# A nanobody against the 50S ribosomal protein L7ae-like protein from Oscillospiraceae

The target is the 50S ribosomal protein L7ae-like protein from Oscillospiraceae, and the binder is a nanobody. Residues are numbered sequentially along each chain shown, not by an antibody scheme.

Target sequence: MEDTHSLHPRVTGLRQTQKAVAKGLAARVYLACDADPALTEPLAQLCRQAGIPVEQGITMSRLGQACRIDVGCAAAAELKPQ

Starting binder: QVQLVESGGGLVQAGGSLRLSCAASGSTDSIFVMGWYRQAPGKERELVAAILVLGGVTYYADSVKGRFTISRDNAKNTVYLQMNSLKPEDTAVYYCAAGNDDSVTPYWGQGTQVTVSS

Folding the sequences together gives this model.
Amino acid sequence: MEDTHSLHPRVTGLRQTQKAVAKGLAARVYLACDADPALTEPLAQLCRQAGIPVEQGITMSRLGQACRIDVGCAAAAELKPQ
Amino acid sequence: QVQLVESGGGLVQAGGSLRLSCAASGSTDSIFVMGWYRQAPGKERELVAAILVLGGVTYYADSVKGRFTISRDNAKNTVYLQMNSLKPEDTAVYYCAAGNDDSVTPYWGQGTQVTVSS
Repeated sequence: MEDTHSLHPRVTGLRQTQKAVAKGLAARVYLACDADPALTEPLAQLCRQAGIPVEQGITMSRLGQACRIDVGCAAAAELKPQ
Repeated sequence: QVQLVESGGGLVQAGGSLRLSCAASGSTDSIFVMGWYRQAPGKERELVAAILVLGGVTYYADSVKGRFTISRDNAKNTVYLQMNSLKPEDTAVYYCAAGNDDSVTPYWGQGTQVTVSS
């Protein structure tokens, strides 16, 4: 699951990422390291409970660029195939 | 716009208990997380506890695990912090916080003072 431009869909934003994780649809989650912990720490805990890999070394600016949006992004999820 | 109103602060003896409430009003449909910060004199504000609206997953700072419990009323946009086995080190202004939409900055209440005497 290393090919980010190939075949898997994604969602962006804290609320959409939380929904994907809660529904068992998330394969990997990114949480911005410079976002407020009140926003990201409970979602990180949810991911740990669900066994979902989390990357937390990315800034909001870089995550937004990786998701091809013009604004900073505090969270995103890569979704499972199908 | 989200408005947060804290209540339940006060003076309590060490070893005692206190329950804080935070009611959210305004544009509350998009709130996905609520929680509590505290700030003691001369210290920076620290995250104490938080709860996700969907699923109820909780987070606690290590300093309060086992003593504090965050909960949310399913029918209301109200979050509670039950604080047991209080210590003088818990003395602080406690602030309610909420994440709304995909905002990267929480909304804040005005704070409620908790003072734990020995």

The structures here are computed models, and every shift in binding was likewise a prediction, not a measurement.

## Leucine 54 to isoleucine

The first mutant carried one change in CDR2, leucine 54 to isoleucine. Leu54 hydrogen-bonded through its backbone to the target's Gln18, and its side chain lay against the target's Lys19.

When isoleucine was put into the binder at this position, predicted affinity for the target held about level, so the starting design remained the current lead. The backbone bond to Gln18 survived, while the Lys19 contact did not. The backbones of the binder's Ser30 and Ile31 each gained a hydrogen bond to the target's Arg15. The two side chains are equal in size and equally greasy, which probably explains why so little changed.

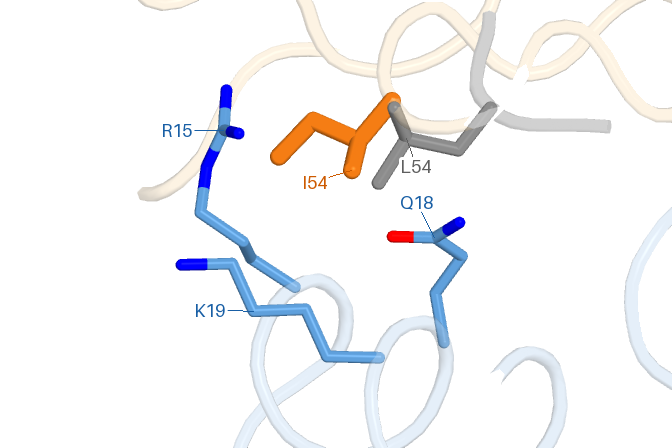
Leucine 54 to isoleucine, with the old side chain in gray, the new one in orange and the target's Arg15, Gln18 and Lys19 in blue. The close-ups each come from a single predicted structure, whose polar contacts are dashed; the description keeps to bonds found in a majority of the models.

## Asparagine 100 to leucine

Next came asparagine 100 to leucine, in CDR3. Asn100 had no steady contact with the target.

Following this change, the binder was predicted to bind the target more strongly, and the mutant became the current lead. Leu100 itself made only a glancing contact with the target's Leu14. Elsewhere, the backbone of Ile31 gained a hydrogen bond to the target's Arg15 and the binder's Phe32 reached Leu43, while the binder's Leu52 let go of Leu46. A greasy side chain may simply be more at home near Leu14 than a polar amide, but contacts this thin don't fully explain the gain.

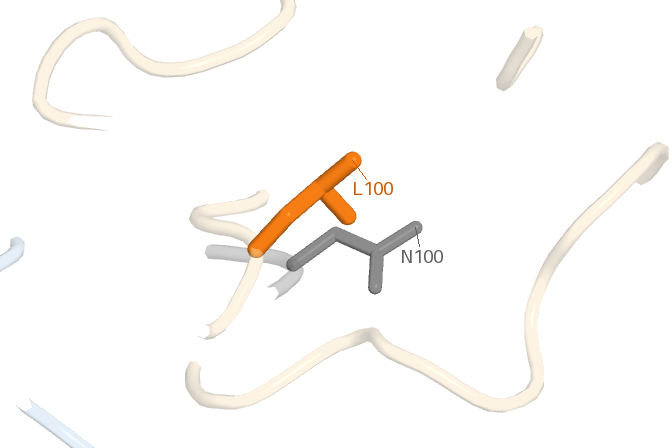
Asparagine 100 to leucine, with no target residue close enough to be drawn.

## Aspartate 101 to glutamate

One position along in CDR3, aspartate 101 was changed to glutamate. Asp101 formed a salt bridge with the target's Arg15 and rested against it.

Next to the current lead, the glutamate mutant was predicted to bind the target about equally well, and the lead stayed as it was. Glu101 kept both the salt bridge and the contact. The likely reason is that the negative charge facing Arg15 was preserved, with the slightly longer side chain making little difference.

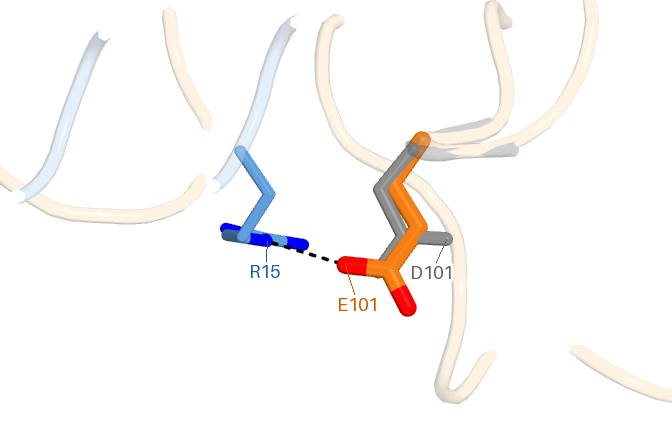
Aspartate 101 to glutamate, with the target's Arg15.

## Phenylalanine 32 to isoleucine, with tyrosine 59 to histidine

This mutant combined two changes: phenylalanine 32 to isoleucine in CDR1 and tyrosine 59 to histidine in CDR2. Phe32 touched the target's Leu14, Arg15, Gln18 and Leu43, and Tyr59 sat against Glu41 and Pro42.

Relative to the current lead, the pair made the binder a poorer one by prediction, and neither change was kept. Ile32 held on to Leu14 and Arg15 but lost Gln18 and Leu43. His59 kept both of its neighbors. New backbone hydrogen bonds from Asp29 and Ser30 to Arg15, and a contact between the binder's Leu52 and the target's Leu46, did not make up the difference. The smaller side chain at 32 may have covered too little of the target, though the two changes were never separated.

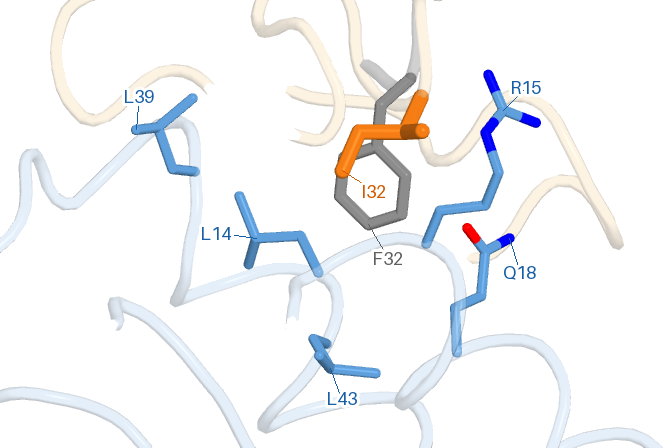
Phenylalanine 32 to isoleucine, with the target's Leu14, Arg15, Gln18, Leu39 and Leu43.

## Valine 57 to threonine, with aspartate 101 to glutamate

Here valine 57 in CDR2 became threonine, and aspartate 101 to glutamate was made again alongside it. Val57 lay against the target's Gln45 and Leu46, and Asp101 held its salt bridge with Arg15.

Relative to the current lead, the two changes together strengthened the predicted association with the target, and both were carried forward. Every listed contact stayed the same. Since glutamate 101 alone had made about no difference in this same background, the gain points to threonine 57, by itself or in combination. Threonine is close to valine in size but carries a hydroxyl, which may suit the polar Gln45 better.

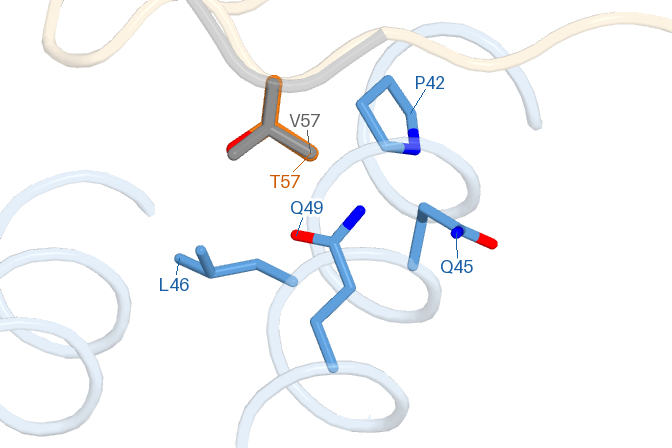
Valine 57 to threonine, with the target's Pro42, Gln45, Leu46 and Gln49.

## Threonine 57 to proline

The new threonine was then replaced by proline. Thr57 touched the target's Gln45 and Leu46.

When proline was put into the binder here, predicted affinity for the target fell a long way, and Thr57 stayed. The model could not place this mutant reliably, so there are no new contacts to interpret. Proline lacks the hydroxyl and stiffens the backbone, and either could plausibly do harm.

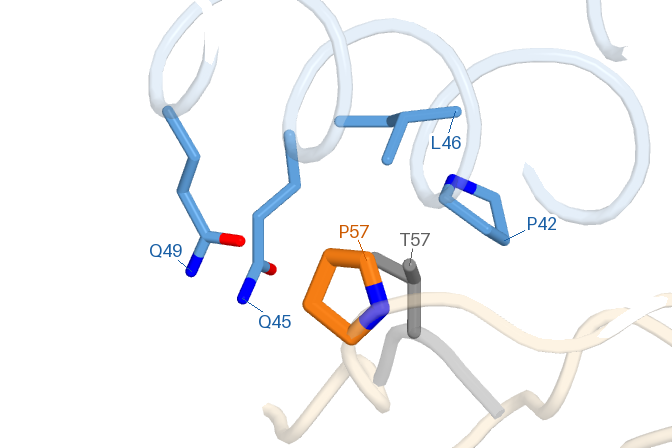
Threonine 57 to proline, with the target's Pro42, Gln45, Leu46 and Gln49.

## Tyrosine 59 to isoleucine

Tyrosine 59 to isoleucine was tested alone. Tyr59 rested on the target's Glu41 and Pro42.

Following this change, the binder was predicted to bind the target far more weakly, and the lead was unchanged. The whole binder shifted on the target. Ile59 now met Gln45 and Leu46, the backbone of the binder's Tyr60 bonded to Gln45, and Pro106 touched Ala38 and Leu39. In exchange, Phe32 lost Arg15, Val33 lost Leu39 and Tyr37 lost its hydrogen bond to Asp36. Isoleucine is smaller and has no aromatic ring, so it may not have been able to hold the original placement.

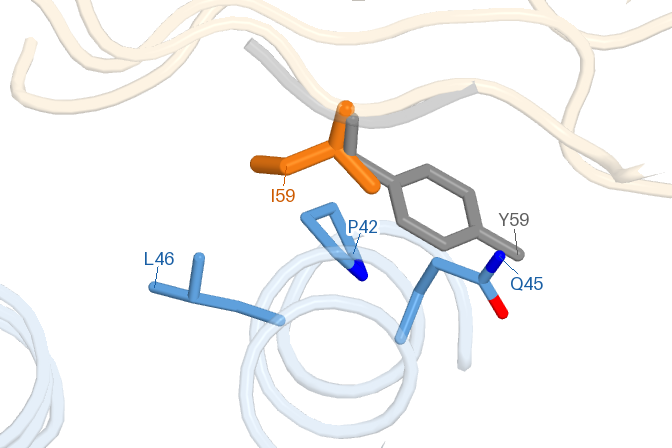
Tyrosine 59 to isoleucine, with the old binder laid onto the new pose, and the target's Pro42, Gln45 and Leu46.

## Tyrosine 59 to glutamate

The same tyrosine, still against Glu41 and Pro42, was next changed to glutamate.

Next to the current lead, the glutamate mutant was predicted to bind the target far worse, and it was dropped. No trustworthy placement emerged, so its contacts are unknown. Loss of the aromatic ring is a likely cause, and a negative charge near the target's Glu41 would not be expected to help.

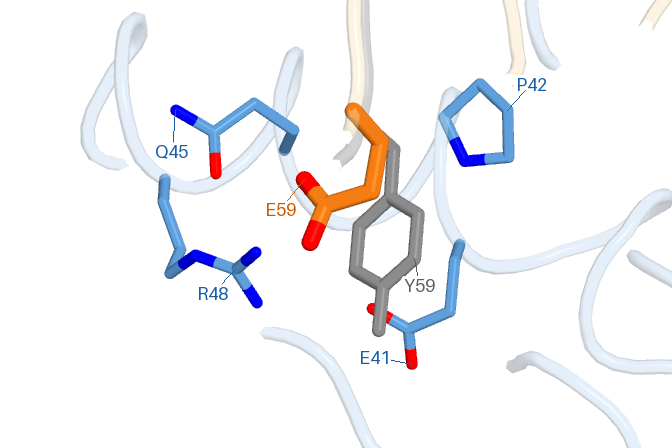
Tyrosine 59 to glutamate, with the target's Glu41, Pro42, Gln45 and Arg48.

## Phenylalanine 32 to methionine, with threonine 105 to methionine

Two changes came together: phenylalanine 32 to methionine in CDR1 and threonine 105 to methionine in CDR3. Phe32 touched the target's Leu14, Arg15, Gln18 and Leu43, while Thr105 had no steady contact.

Relative to the current lead, the pair made a poorer binder of the target by prediction, and the lead stood. Met32 kept Leu14 and Arg15 but lost Gln18 and Leu43, just as isoleucine had. Met105 only grazed Leu39, and the binder's Leu52 picked up Leu46. The flexible, non-aromatic methionine may fill the site at 32 less well, but the second change leaves that open.

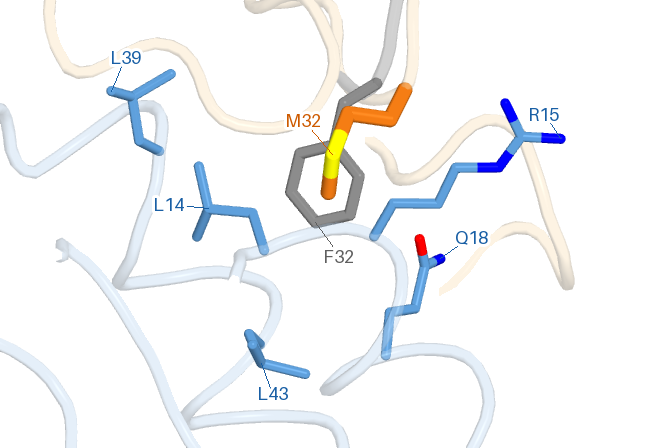
Phenylalanine 32 to methionine, with the target's Leu14, Arg15, Gln18, Leu39 and Leu43.

## Glutamate 101 to tyrosine

In CDR3, glutamate 101 was changed to tyrosine. Glu101 was salt-bridged to the target's Arg15 and lay against it.

Relative to the current lead, this change weakened the predicted association with the target, so the glutamate was retained. Tyr101 still touched Arg15, but the salt bridge was gone. Phe32 also moved its attention from Arg15 to Leu39. The loss of a negative charge opposite Arg15 is the simplest explanation.

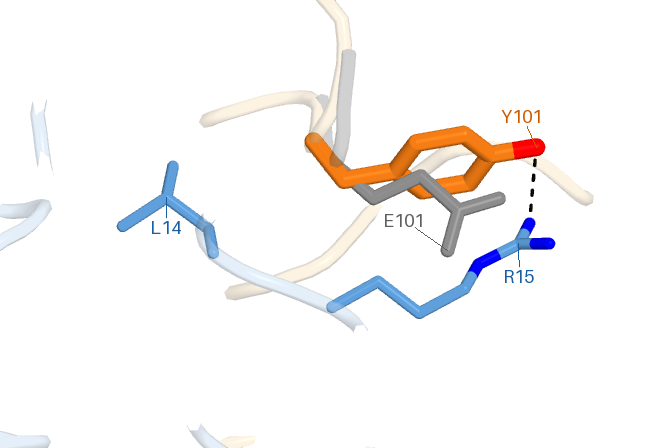
Glutamate 101 to tyrosine, with the target's Leu14 and Arg15.

## Phenylalanine 32 to arginine

Phenylalanine 32 was then changed to arginine, with no partner. The phenylalanine's contacts were still Leu14, Arg15, Gln18 and Leu43 of the target.

When arginine was put into the binder, predicted affinity for the target fell sharply, and the lead was kept. The model gave no dependable placement. A positive charge in a site lined by two leucines and the target's own Arg15 is probably unwelcome.

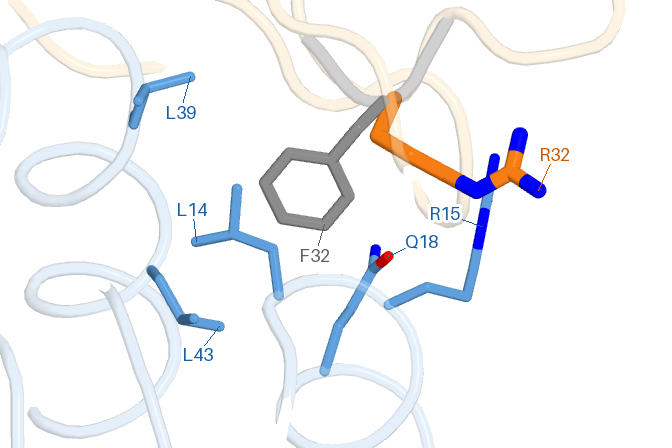
Phenylalanine 32 to arginine, with the mutant laid onto the earlier design's pose, and the target's Leu14, Arg15, Gln18, Leu39 and Leu43.

## Valine 33 to phenylalanine, with threonine 57 to leucine

This mutant paired valine 33 to phenylalanine in CDR1 with threonine 57 to leucine in CDR2. Val33 touched the target's Leu39, and Thr57 touched Gln45 and Leu46.

Following these changes, the binder was predicted to bind the target far more weakly, and neither was adopted. Phe33 kept Leu39 and added Ala38, while Leu57 kept Leu46 but lost Gln45. Leucine's lack of a polar group may be a poor match for Gln45, and phenylalanine's bulk may be a strain at 33, but the blame can't be divided.

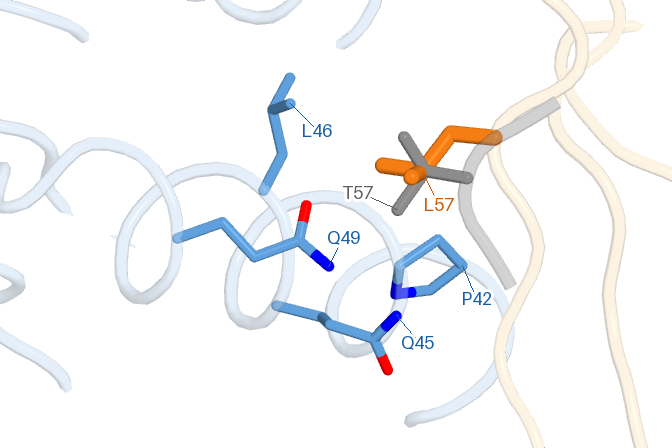
Threonine 57 to leucine, with the target's Pro42, Gln45, Leu46 and Gln49.

## Tyrosine 59 to arginine

Tyrosine 59, against the target's Glu41 and Pro42, was changed to arginine.

Next to the current lead, the arginine mutant was predicted to bind the target far worse, and the tyrosine stayed. Again the placement was too uncertain to read. Arginine's charge is opposite to that of Glu41, yet that did not rescue it, so the missing aromatic ring looks like a better explanation than charge alone.

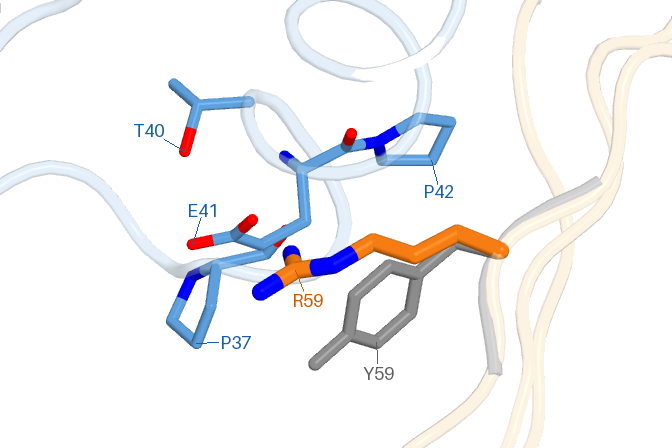
Tyrosine 59 to arginine, with the mutant laid onto the earlier design's pose, and the target's Pro37, Thr40, Glu41 and Pro42.

## Tyrosine 59 to leucine, with glycine 99 to glutamate

Tyrosine 59 to leucine was combined with glycine 99 to glutamate in CDR3. Tyr59 sat on the target's Glu41 and Pro42, and Gly99 made slight contact with Leu39.

Relative to the current lead, the two changes made a much poorer binder of the target by prediction, and both were set aside. Neither new side chain could be placed with confidence. Leucine lacks the aromatic ring, and glutamate brings bulk and charge near a greasy leucine; either or both may matter.

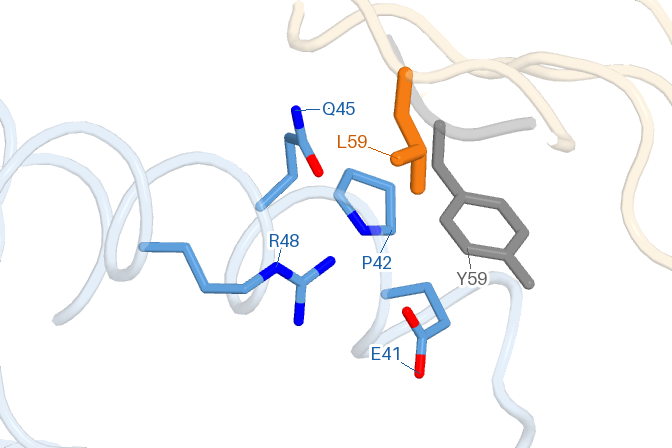
Tyrosine 59 to leucine, with the target's Glu41, Pro42, Gln45 and Arg48.

## Leucine 52 to asparagine

In CDR2, leucine 52 was changed to asparagine. Leu52 lay against the target's Gln18 and Pro42.

Relative to the current lead, this change greatly weakened the predicted association with the target, and the leucine was kept. No reliable placement was obtained. Swapping a greasy side chain for a polar one probably cost the packing against Pro42.

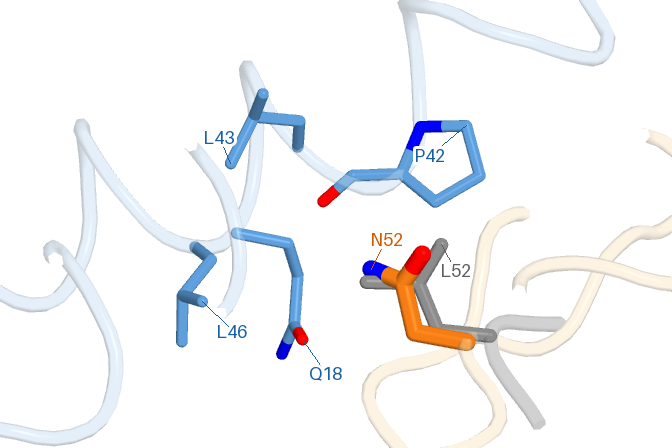
Leucine 52 to asparagine, with the target's Gln18, Pro42, Leu43 and Leu46.

## Leucine 54 to isoleucine, in the newer lead

Leucine 54 to isoleucine was tried again, now alongside Leu100, Thr57 and Glu101. In this background Leu54 had only its backbone hydrogen bond to the target's Gln18.

When isoleucine was put into the binder, predicted affinity for the target again held about level, and the lead kept its leucine. The backbone bond was unchanged. As the side chain made no listed contact, swapping it for one of equal size would be expected to matter little.

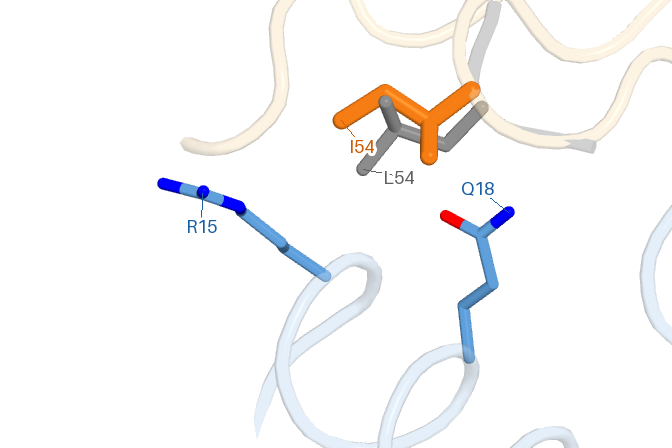
Leucine 54 to isoleucine in the newer lead, with the target's Arg15 and Gln18.

## Proline 106 to leucine

In CDR3, proline 106 was changed to leucine. Pro106 touched the target's Asp36.

Following this change, the binder was predicted to bind the target far more strongly, and the mutant became the current lead. Leu106 kept Asp36 and added Ala38 and Leu39. The binder's Tyr37 lost its hydrogen bond to Asp36, a cost evidently outweighed. Leucine's longer, greasy side chain probably covers these nonpolar neighbors better than proline does.

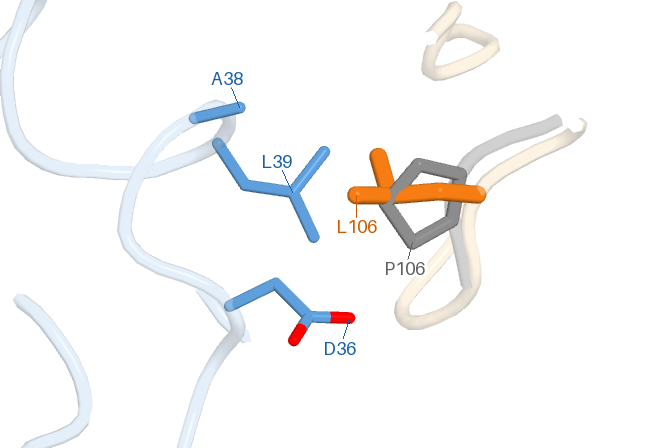
Proline 106 to leucine, with the target's Asp36, Ala38 and Leu39.

## Glutamate 101 to aspartate

Finally, glutamate 101 was changed back to aspartate. Glu101 held its salt bridge with the target's Arg15 and lay against it.

Next to the current lead, the aspartate mutant was predicted to bind the target about equally well, and the glutamate stayed. Asp101 kept both interactions, again suggesting that the charge matters more than the length.

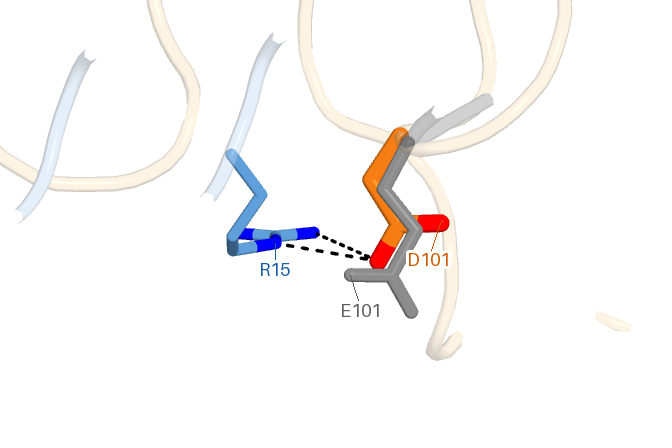
Glutamate 101 to aspartate, with the target's Arg15.

## The final design

The best design overall was the proline 106 to leucine mutant, which also carried Leu100, Thr57 and Glu101. It was predicted to bind far more strongly than the starting binder.

Final binder: QVQLVESGGGLVQAGGSLRLSCAASGSTDSIFVMGWYRQAPGKERELVAAILVLGGTTYYADSVKGRFTISRDNAKNTVYLQMNSLKPEDTAVYYCAAGLEDSVTLYWGQGTQVTVSS

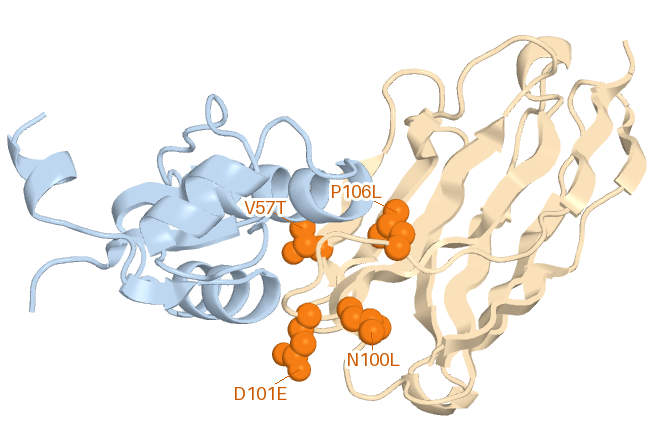
The whole final complex, with the target in pale blue, the binder in pale orange and the side chains that differ from the start as orange spheres.

## What this target wants from a binder

The predictions favor a mostly greasy surface with one well-placed negative charge. Position 106 wants a leucine that can cover the target's Ala38 and Leu39 beside Asp36. Position 52 also favors leucine, against Gln18 and Pro42; asparagine there was predicted to be very costly.

Position 59 calls for tyrosine against Glu41 and Pro42. Isoleucine, glutamate and arginine each failed badly alone, while leucine and histidine lost only in company, so their own effects are less certain. Position 32 favors phenylalanine: arginine was strongly disfavored, and isoleucine and methionine looked worse, though each was tested with a second change.

Position 101 needs an acid to pair with Arg15. Aspartate and glutamate were interchangeable; tyrosine was not. Position 57 appears to prefer threonine beside Gln45 and Leu46, proline is best avoided, and leucine is doubtful. At 100, leucine was favored over asparagine for reasons the contacts only hint at, and at 54 leucine and isoleucine served equally.

Tyr37, Leu47 and Val104 also touch the target in the final model, but they were never varied, so their importance remains open.